Engineer: A tyrosine on a helix of our target, a HEPN domain-containing protein from a Peptococcaceae bacterium, meets both the opening loop and the first helix of our minibinder.

The target is: MGKIDTVKIDGFMQSAFKKYEIARKKFDVEDYYGVINDIHNSALDMGHALLVLHGIEVVKYTHNYEYKIVISLYNLREKKKIPKCLFCYFDAYVLWPNPGRQCYYPDHGKENAKMILERALYLWNWIEEIIKKPDIDYCSICNFLCTCKYDLFEAEDPDCKQCLNHRNIDVS

The starting binder is: MMDLSDFLDFVKGLADFGADRDALERVRDAERRYDDGDISSDEFVDELVDIAMDFLDDQDDRDR

Here is the predicted structure of the unmutated complex.
Amino acid sequence: MGKIDTVKIDGFMQSAFKKYEIARKKFDVEDYYGVINDIHNSALDMGHALLVLHGIEVVKYTHNYEYKIVISLYNLREKKKIPKCLFCYFDAYVLWPNPGRQCYYPDHGKENAKMILERALYLWNWIEEIIKKPDIDYCSICNFLCTCKYDLFEAEDPDCKQCLNHRNIDVS
Amino acid sequence: MMDLSDFLDFVKGLADFGADRDALERVRDAERRYDDGDISSDEFVDELVDIAMDFLDDQDDRDR
């Protein structure tokens, strides 16, 4: 790691967790739209923290902030700086479906909100581990990140094939 | 999941929506060189990211 702004990383991770906690409370009062919206913003904070860990800065509070986060995370994935399965969490459920793409799950119902809460907490814990142990080559430890059990698309992948691509490949 | 083809379409869509002919020309030039084998996939991704970020930064600057 080069010169890493750990204060900024911690700030984004704390902000993401606070949004998760608020979303959990909204779930208890059946505000499922509020859950999904808060987790979307929590994921943006988590993605931003991950970018700062890799020395990438994105100016928050601009019109194109979400696009810049997603593009930067895609770049890290293609350069093998983050595992494919880690990006798939951002792509499939928390970051990608909104800007310019059809969302297959526009439903703001209880089951989607519950799934989104569980995936956000799982993702938060993984990123916290990466921050705490930044010298580990997570791309070489593909199974570590790919043994996630929160893939709602029911992809079976003992080696990192639980992401959205498995479901798209299943077409005859 | 977004593959390279999806990402290319995403970047083209951003430039086309903004009617940025210079960005579209840059994308088409990079795509041609990639298709011809003159640049690797890693180099192609680098160029696409640069084009997209330049475009998005220009839009943000206009908004302030």
């Amino acid at each position: 790691m080069g010169k890493i702004d750990t204060v900024k990383i911690d700030g984004f991770m704390q902000s993401a967790f606070k949004k998760y906690e608020i979303a959990r409370k909204k779930f208890d009062v059946e505000d499922y739209y509020g859950v999904i919206n808060d987790i979307h913003n929590s994921a943006l904070d988590m993605g931003h923290a991950l970018l700062v860990l890799h020395g990438i800065e994105v100016v928050k509070y601009t019109h194109n902030y979400e696009y810049k986060i997603v593009i930067s995370l895609y770049n890290l994935r293609e350069k093998k700086k983050i595992p494919k399965c880690l990006f798939c969490y951002f792509d499939a459920y928390v970051l990608w479906p909104n800007p310019g793409r059809q969302c297959y799950y526009p439903d703001h119902g209880k089951e989607n909100a519950k799934m989104i809460l569980e995936r956000a907490l799982y993702l938060w814990n993984w990123i916290e581990e990466i921050i705490k142990k930044p010298d580990i080559d997570y791309c070489s430890i593909c199974n570590f990140l790919c043994t996630c059990k929160y893939d709602l698309f029911e992809a079976e992948d003992p080696d990192c094939k639980q992401c959205l691509n498995h479901r798209n490949i299943d077409v005859s | 999941m977004m593959d390279l083809s999806d990402f290319l379409d995403f970047v083209k869509g951003l430039a086309d929506f903004g009617a940025d002919r210079d960005a579209l020309e840059r994308v088409r030039d990079a795509e041609r060189r990639y298709d011809d084998g003159d640049i690797s996939s890693d180099e192609f991704v680098d160029e696409l990211v640069d084009i997209a970020m330049d475009f998005l930064d220009d839009q943000d600057d206009r908004d302030r």

Analyst: Every complex here is modelled, so structures and binding outcomes alike are predictions, not measurements. All swaps are in the binder, and each mutant is compared with the reference, the best design so far.

Engineer: Met1 rests against target Lys84 and Cys88, and Phe7 against Ile71 and that tyrosine, Tyr74. Give me a call on tyrosine in place of Met1 with lysine in place of Phe7: keep, cut, or indifferent?

Analyst: Cut; predicted binding worsens sharply. No reliable pose emerges. Burying a charge at position 7 could be costly, but the swaps aren't separated.

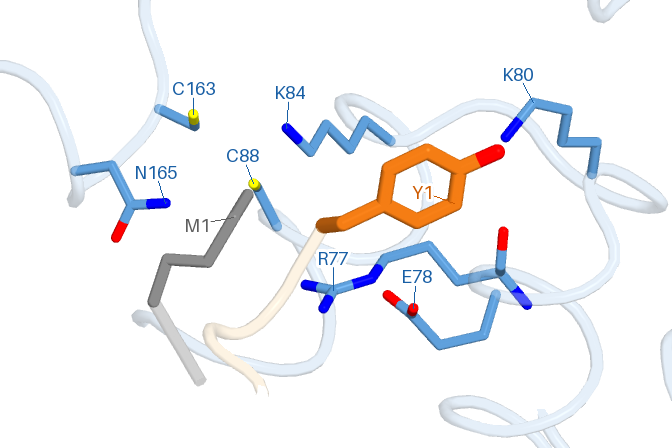
Tyrosine (orange) in place of Met1 (gray), overlaid on the earlier pose, with target Lys84 and Cys88 in blue. Only one of the repeated predictions is pictured each time, with dashes for its possible hydrogen bonds; only those that persist from model to model count as bonds in the text.

Engineer: Asp46 forms a salt bridge with target Lys79. Does proline in place of Asp46, with glutamine in place of Met1, reduce affinity?

Analyst: No, predicted affinity stays about level. Gln1 still touches target Cys88, while Pro46 makes no lasting contact, so that bridge seems dispensable.

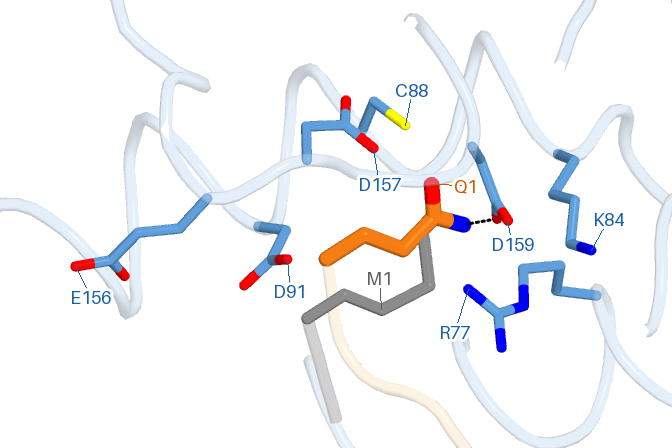
Glutamine in place of Met1, near target Lys84 and Cys88.

Engineer: Gln59 hydrogen-bonds to target Asn64. Does serine in place of Gln59, with isoleucine in place of Phe7, loosen the binder's hold?

Analyst: Yes, the modelled hold weakens. Both new residues keep the old partners, but the binder shifts, and its Met1 and Met2 lose their packing. Either swap could be responsible.

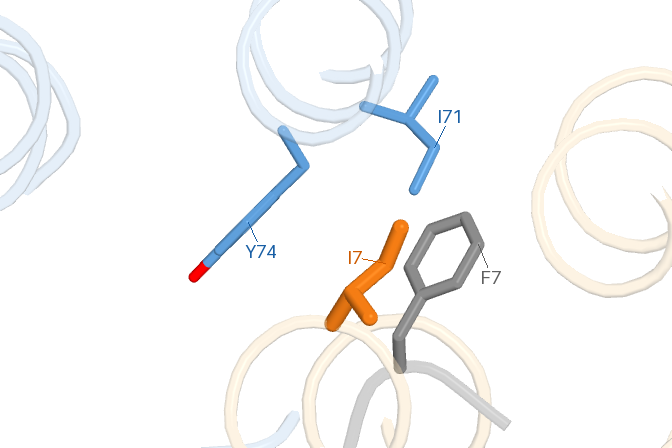
Isoleucine in place of Phe7, beside target Ile71 and Tyr74.

Engineer: What's your call on isoleucine in place of Gln59, the partner of target Asn64?

Analyst: Cut; computed binding worsens. Ile59 only grazes Asn64, and binder Leu56 and Asp60 each lose a hydrogen bond to it. A polar side chain probably helps organize that network.

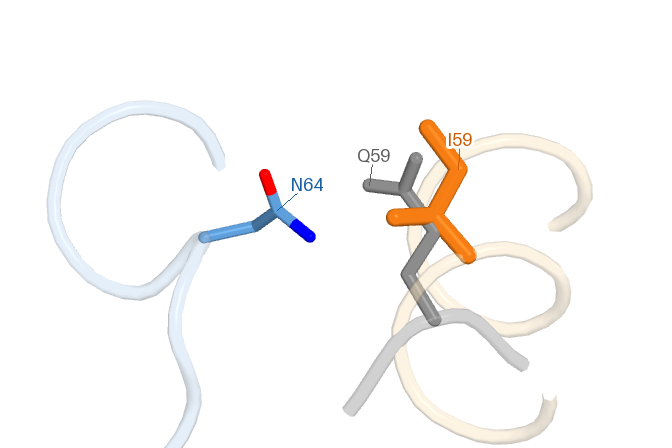
Isoleucine in place of Gln59, beside target Asn64.

Engineer: Does valine in place of Phe7, which lies against target Ile71 and Tyr74, reduce affinity?

Analyst: Yes, predicted affinity falls steeply, and the binder has no dependable placement. Valine is probably too small to cover the surface that the ring does.

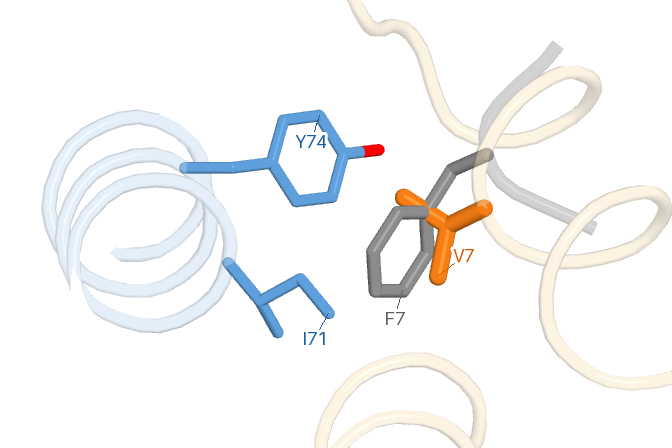
Valine in place of Phe7, with target Ile71 and Tyr74.

Engineer: Met2 leans on target Tyr74 and makes backbone hydrogen bonds with Arg77 and Asp91. Does asparagine in place of Met2 weaken the hold?

Analyst: No, the predicted hold becomes firmer, and this mutant becomes the reference. Asn2 keeps the Arg77 bond. Binder Met1 leaves target Lys84 and Cys88 for Phe87, adding backbone bonds to Arg77 and Asp91. A smaller, polar residue may let the loop settle better.

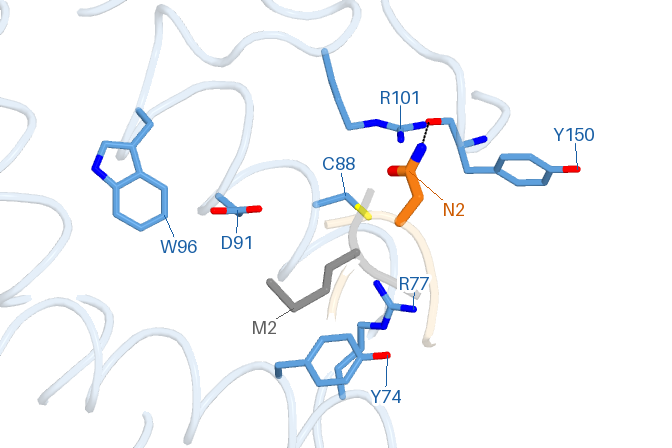
Asparagine in place of Met2, near target Tyr74, Arg77 and Asp91.

Engineer: Leu4 has a backbone hydrogen bond to target Tyr74. Valine in place of Leu4: keep, cut, or indifferent?

Analyst: Indifferent; predicted binding is essentially flat, so the reference stands. Val4 just brushes target Glu78. The binder shifts, its Asp6 pairing with target Arg77 and its Phe10 reaching Val70 and Tyr74, while Met1 loses its new contacts. The gains and losses may cancel.

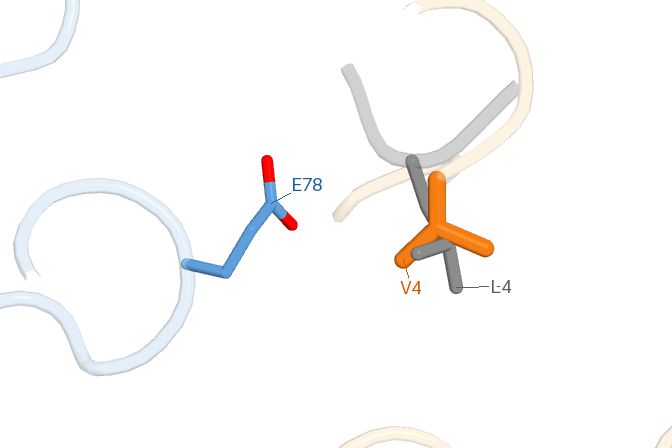
Valine in place of Leu4 near target Glu78, with the old binder overlaid on the new pose.

Engineer: Ala52 scarcely reaches target Ile71. Does leucine in place of Ala52, with arginine in place of Leu4, reduce affinity?

Analyst: Yes, computed affinity drops greatly. Crowding at position 52 or the added charge could be responsible, but there is no trustworthy pose to inspect.

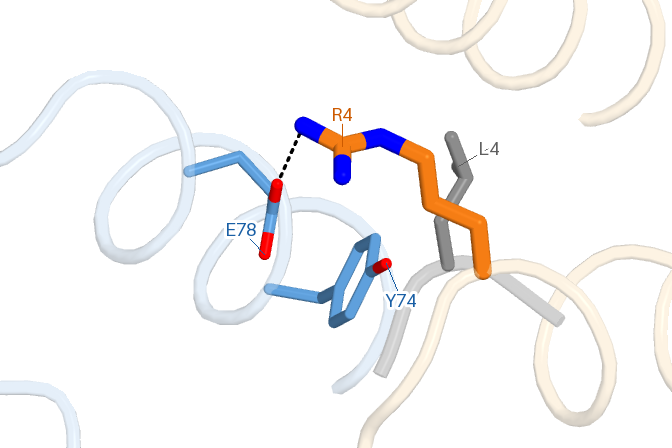
Arginine in place of Leu4, with target Tyr74 and Glu78.

Engineer: Phe7 and Ala52 both border target Ile71. Does isoleucine in place of Phe7, with valine in place of Ala52, loosen the hold?

Analyst: Yes, the modelled hold is far weaker. Val52 meets Ile71, but Ile7 retains only target Tyr74, and Met1 loses its anchoring. Binder Asp3 pairs with target Arg77 yet approaches negatively charged Glu78. Losing the ring plausibly hurts, though Val52 may contribute.

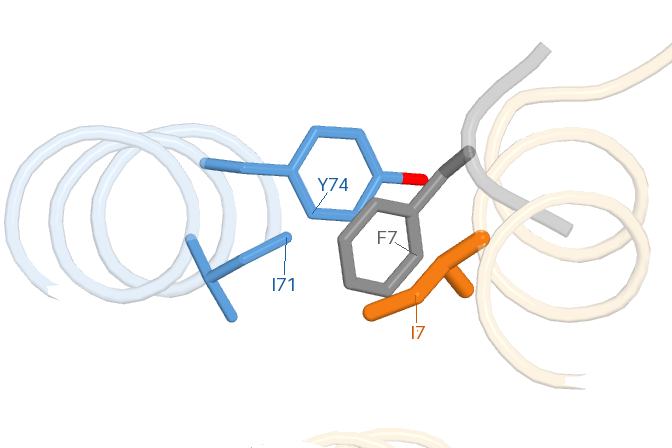
Isoleucine in place of Phe7, near target Ile71 and Tyr74.

Engineer: At that same contact, give me a call on tyrosine in place of Phe7.

Analyst: Cut; predicted binding is much worse. Tyr7 touches target Tyr74 but loses Ile71. Again binder Met1 loses its anchoring and Asp3 nears target Glu78. A ring alone seems insufficient; the hydroxyl may fit this hydrophobic patch poorly.

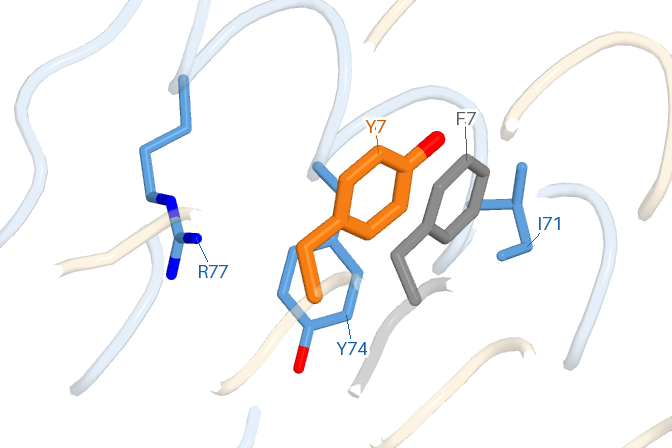
Tyrosine in place of Phe7, with target Ile71, Tyr74 and Arg77.

Engineer: Leu56 nestles among target Asn64, Tyr67 and Lys68, with a backbone bond to Asn64. Does phenylalanine in place of Leu56 reduce affinity?

Analyst: Yes, expected affinity falls sharply. Phe56 additionally reaches target Ile71 but loses the backbone bond. Binder Leu14 leaves Tyr67, and binder Asp60 loses its bond to the Asn64 backbone. The bulkier ring probably pries its neighbours away.

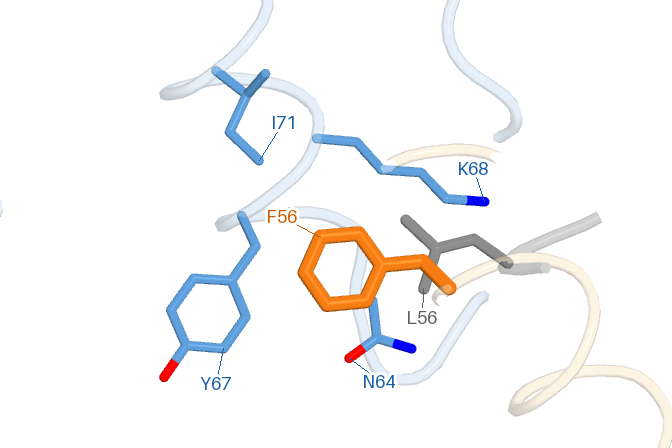
Phenylalanine in place of Leu56, among target Asn64, Tyr67, Lys68 and Ile71.

Engineer: Leu4 still bonds to target Tyr74, and binder Asp63 hardly meets target His63. Does methionine in place of Leu4, with arginine in place of Asp63, weaken the hold?

Analyst: No, the predicted hold is firmer, and both swaps enter the reference. Met4 lies against target Glu78, while Arg63 rests on His63 and hydrogen-bonds to it. The binder shifts, trading its Met1 contacts for those of Asp6 and Phe10. Val4 makes that trade without benefit, so the longer side chains may supply the gain, though neither earns sole credit.

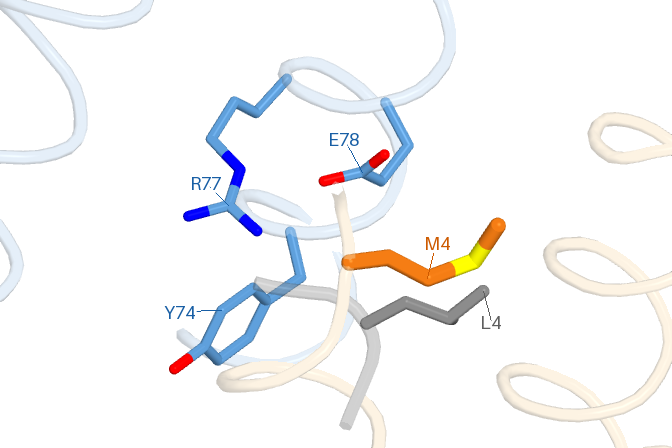
Methionine in place of Leu4, near target Tyr74, Arg77 and Glu78.

Engineer: Asp60 hydrogen-bonds to target Thr62, Asn64 and the backbone of His63 and Asn64, and pairs with Lys68. Histidine in place of Asp60: keep, cut, or indifferent?

Analyst: Cut; computed binding worsens greatly, with no credible pose. Histidine presumably cannot replace a compact carboxylate that accepts hydrogen bonds while balancing a positive charge.

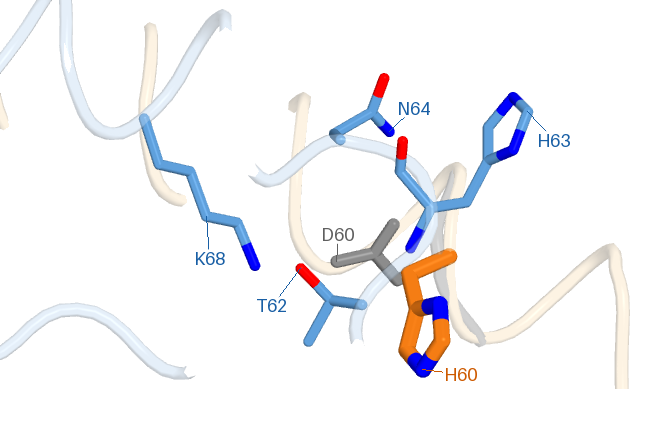
Histidine in place of Asp60, overlaid on the earlier pose, with target Thr62, His63, Asn64 and Lys68.

Engineer: Asn2 now has no stable target contact. Does methionine in place of Asn2 reduce affinity?

Analyst: Yes, predicted affinity is far lower. Met2 regains target Tyr74 and Arg77, and Phe7 regains Ile71, which it lacks in the reference. But the shift parts binder Met4, Asp6 and Phe10 from target Glu78, Arg77 and Val70, respectively. Methionine seems to draw the binder into a poorer arrangement.

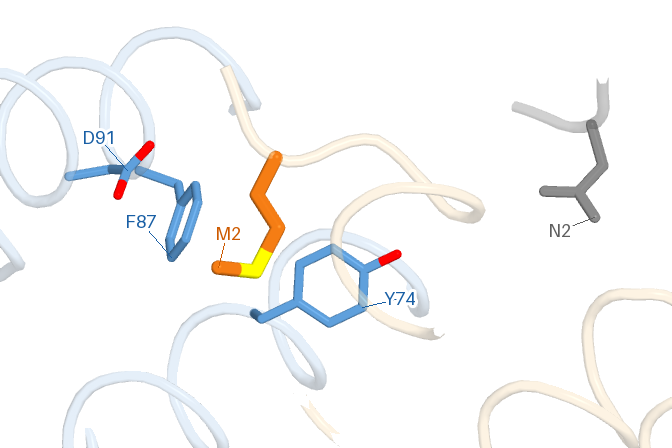
Methionine in place of Asn2 near target Tyr74, Phe87 and Asp91, with the old binder overlaid on the new pose.

Engineer: Met1 also lacks a steady partner. Does proline in place of Met1, with methionine in place of Asn2, loosen the hold?

Analyst: Yes, the modelled hold is much reduced. Pro1 touches target Cys88, but the same shift and losses appear as with Met2 alone, making methionine the likely cause.

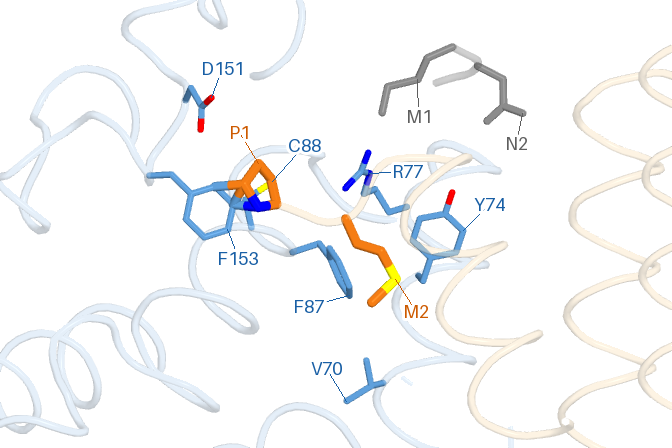
Proline in place of Met1 and methionine in place of Asn2 near target Tyr74, Arg77 and Cys88, with the old binder overlaid on the new pose.

Engineer: Asp50, like Met1, makes no lasting target contact. Your call on proline in place of Met1 with glutamine in place of Asp50?

Analyst: Indifferent; predicted binding hardly moves, and neither swap is kept. Neither new residue engages the target, which probably explains the tolerance.

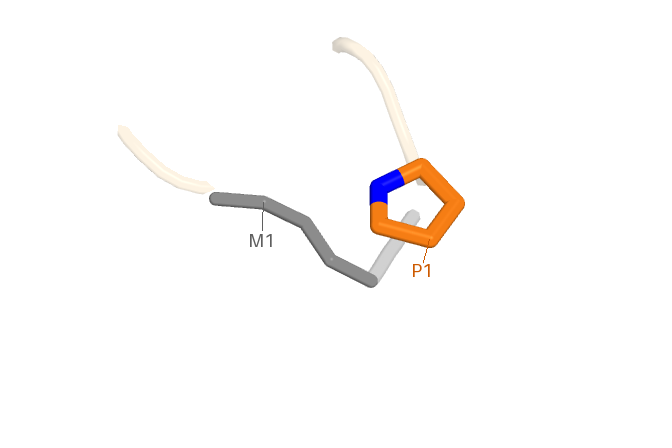
Proline in place of Met1, with no target residue close enough to draw.

Engineer: Val45 sits against target Glu78 and Lys79. Does leucine in place of Val45 reduce affinity?

Analyst: No, computed affinity is about the same, so valine stays. Leu45 keeps both partners. As the pose shifts, Phe7 gains target Ile71, while binder Asp42 leaves Lys79 and Arg63 loses its bond to target His63, apparently an even exchange.

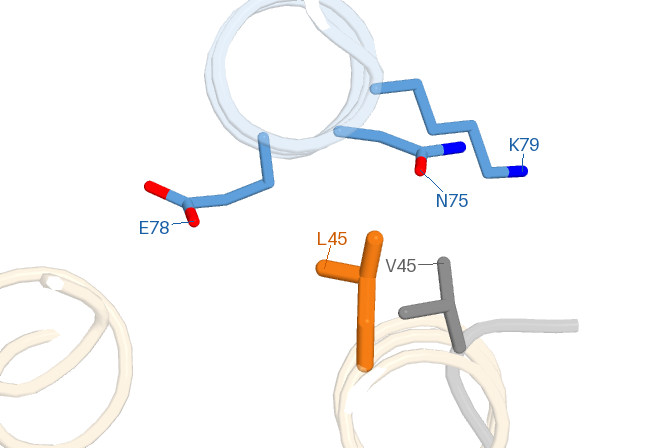
Leucine in place of Val45, beside target Asn75, Glu78 and Lys79.

Engineer: Val11 only skims target Ile71. Does isoleucine in place of Val11, with methionine in place of the unengaged Asn2, weaken the hold?

Analyst: Yes, the predicted hold is reduced. Ile11 settles against Ile71 and Met2 returns to target Tyr74, while binder Met4, Asp6 and Phe10 lose contacts. The decline is milder than with Met2 alone, so Ile11 may partly compensate.

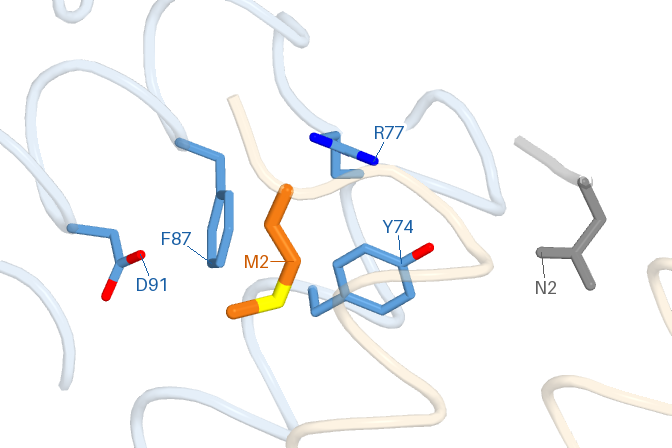
Methionine in place of Asn2 near target Tyr74 and Arg77, with the old binder overlaid on the new pose.

Engineer: Which design comes out best?

Analyst: The one with asparagine in place of Met2, methionine in place of Leu4 and arginine in place of Asp63. It is predicted to bind far better than the start, with a confidently modelled interface.

Its sequence is: MNDMSDFLDFVKGLADFGADRDALERVRDAERRYDDGDISSDEFVDELVDIAMDFLDDQDDRRR

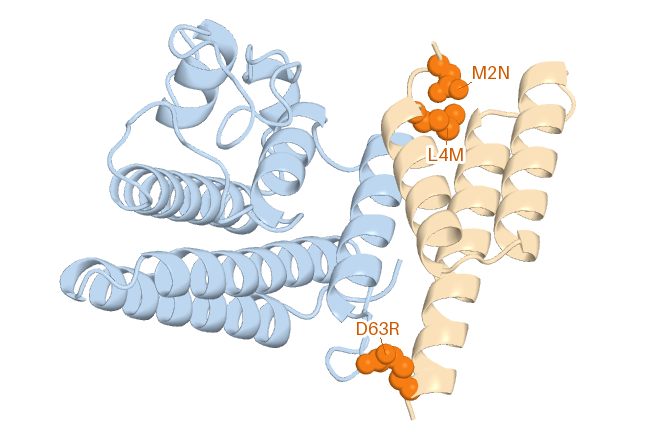
The final complex, with the target pale blue, the binder pale orange and the changed side chains as orange spheres.

Engineer: What does this target want from a binder?

Analyst: The predictions favor closely fitted hydrophobic side chains along target Tyr67, Val70, Ile71 and Tyr74, supplied by binder Phe7, Phe10, Leu14, Val49, Ala52, Met53 and Leu56. Around them, they favor acids facing positive charges: binder Asp6 at target Arg77, and Asp57 and Asp60 at target Lys68, with Asp60 also bonding to the target loop from Thr62 to Asn64. The long side chains of binder Met4 and Arg63 are favored as a pair, as are asparagine at position 2 and a polar residue at 59. Positions 1, 45, 46 and 50 look more forgiving.

They disfavor replacing Phe7, even with tyrosine, putting a bulky ring at 56, giving up the carboxylate at 60 and restoring methionine at 2. An added contact seems worthwhile only when it outweighs what the rest of the interface gives up.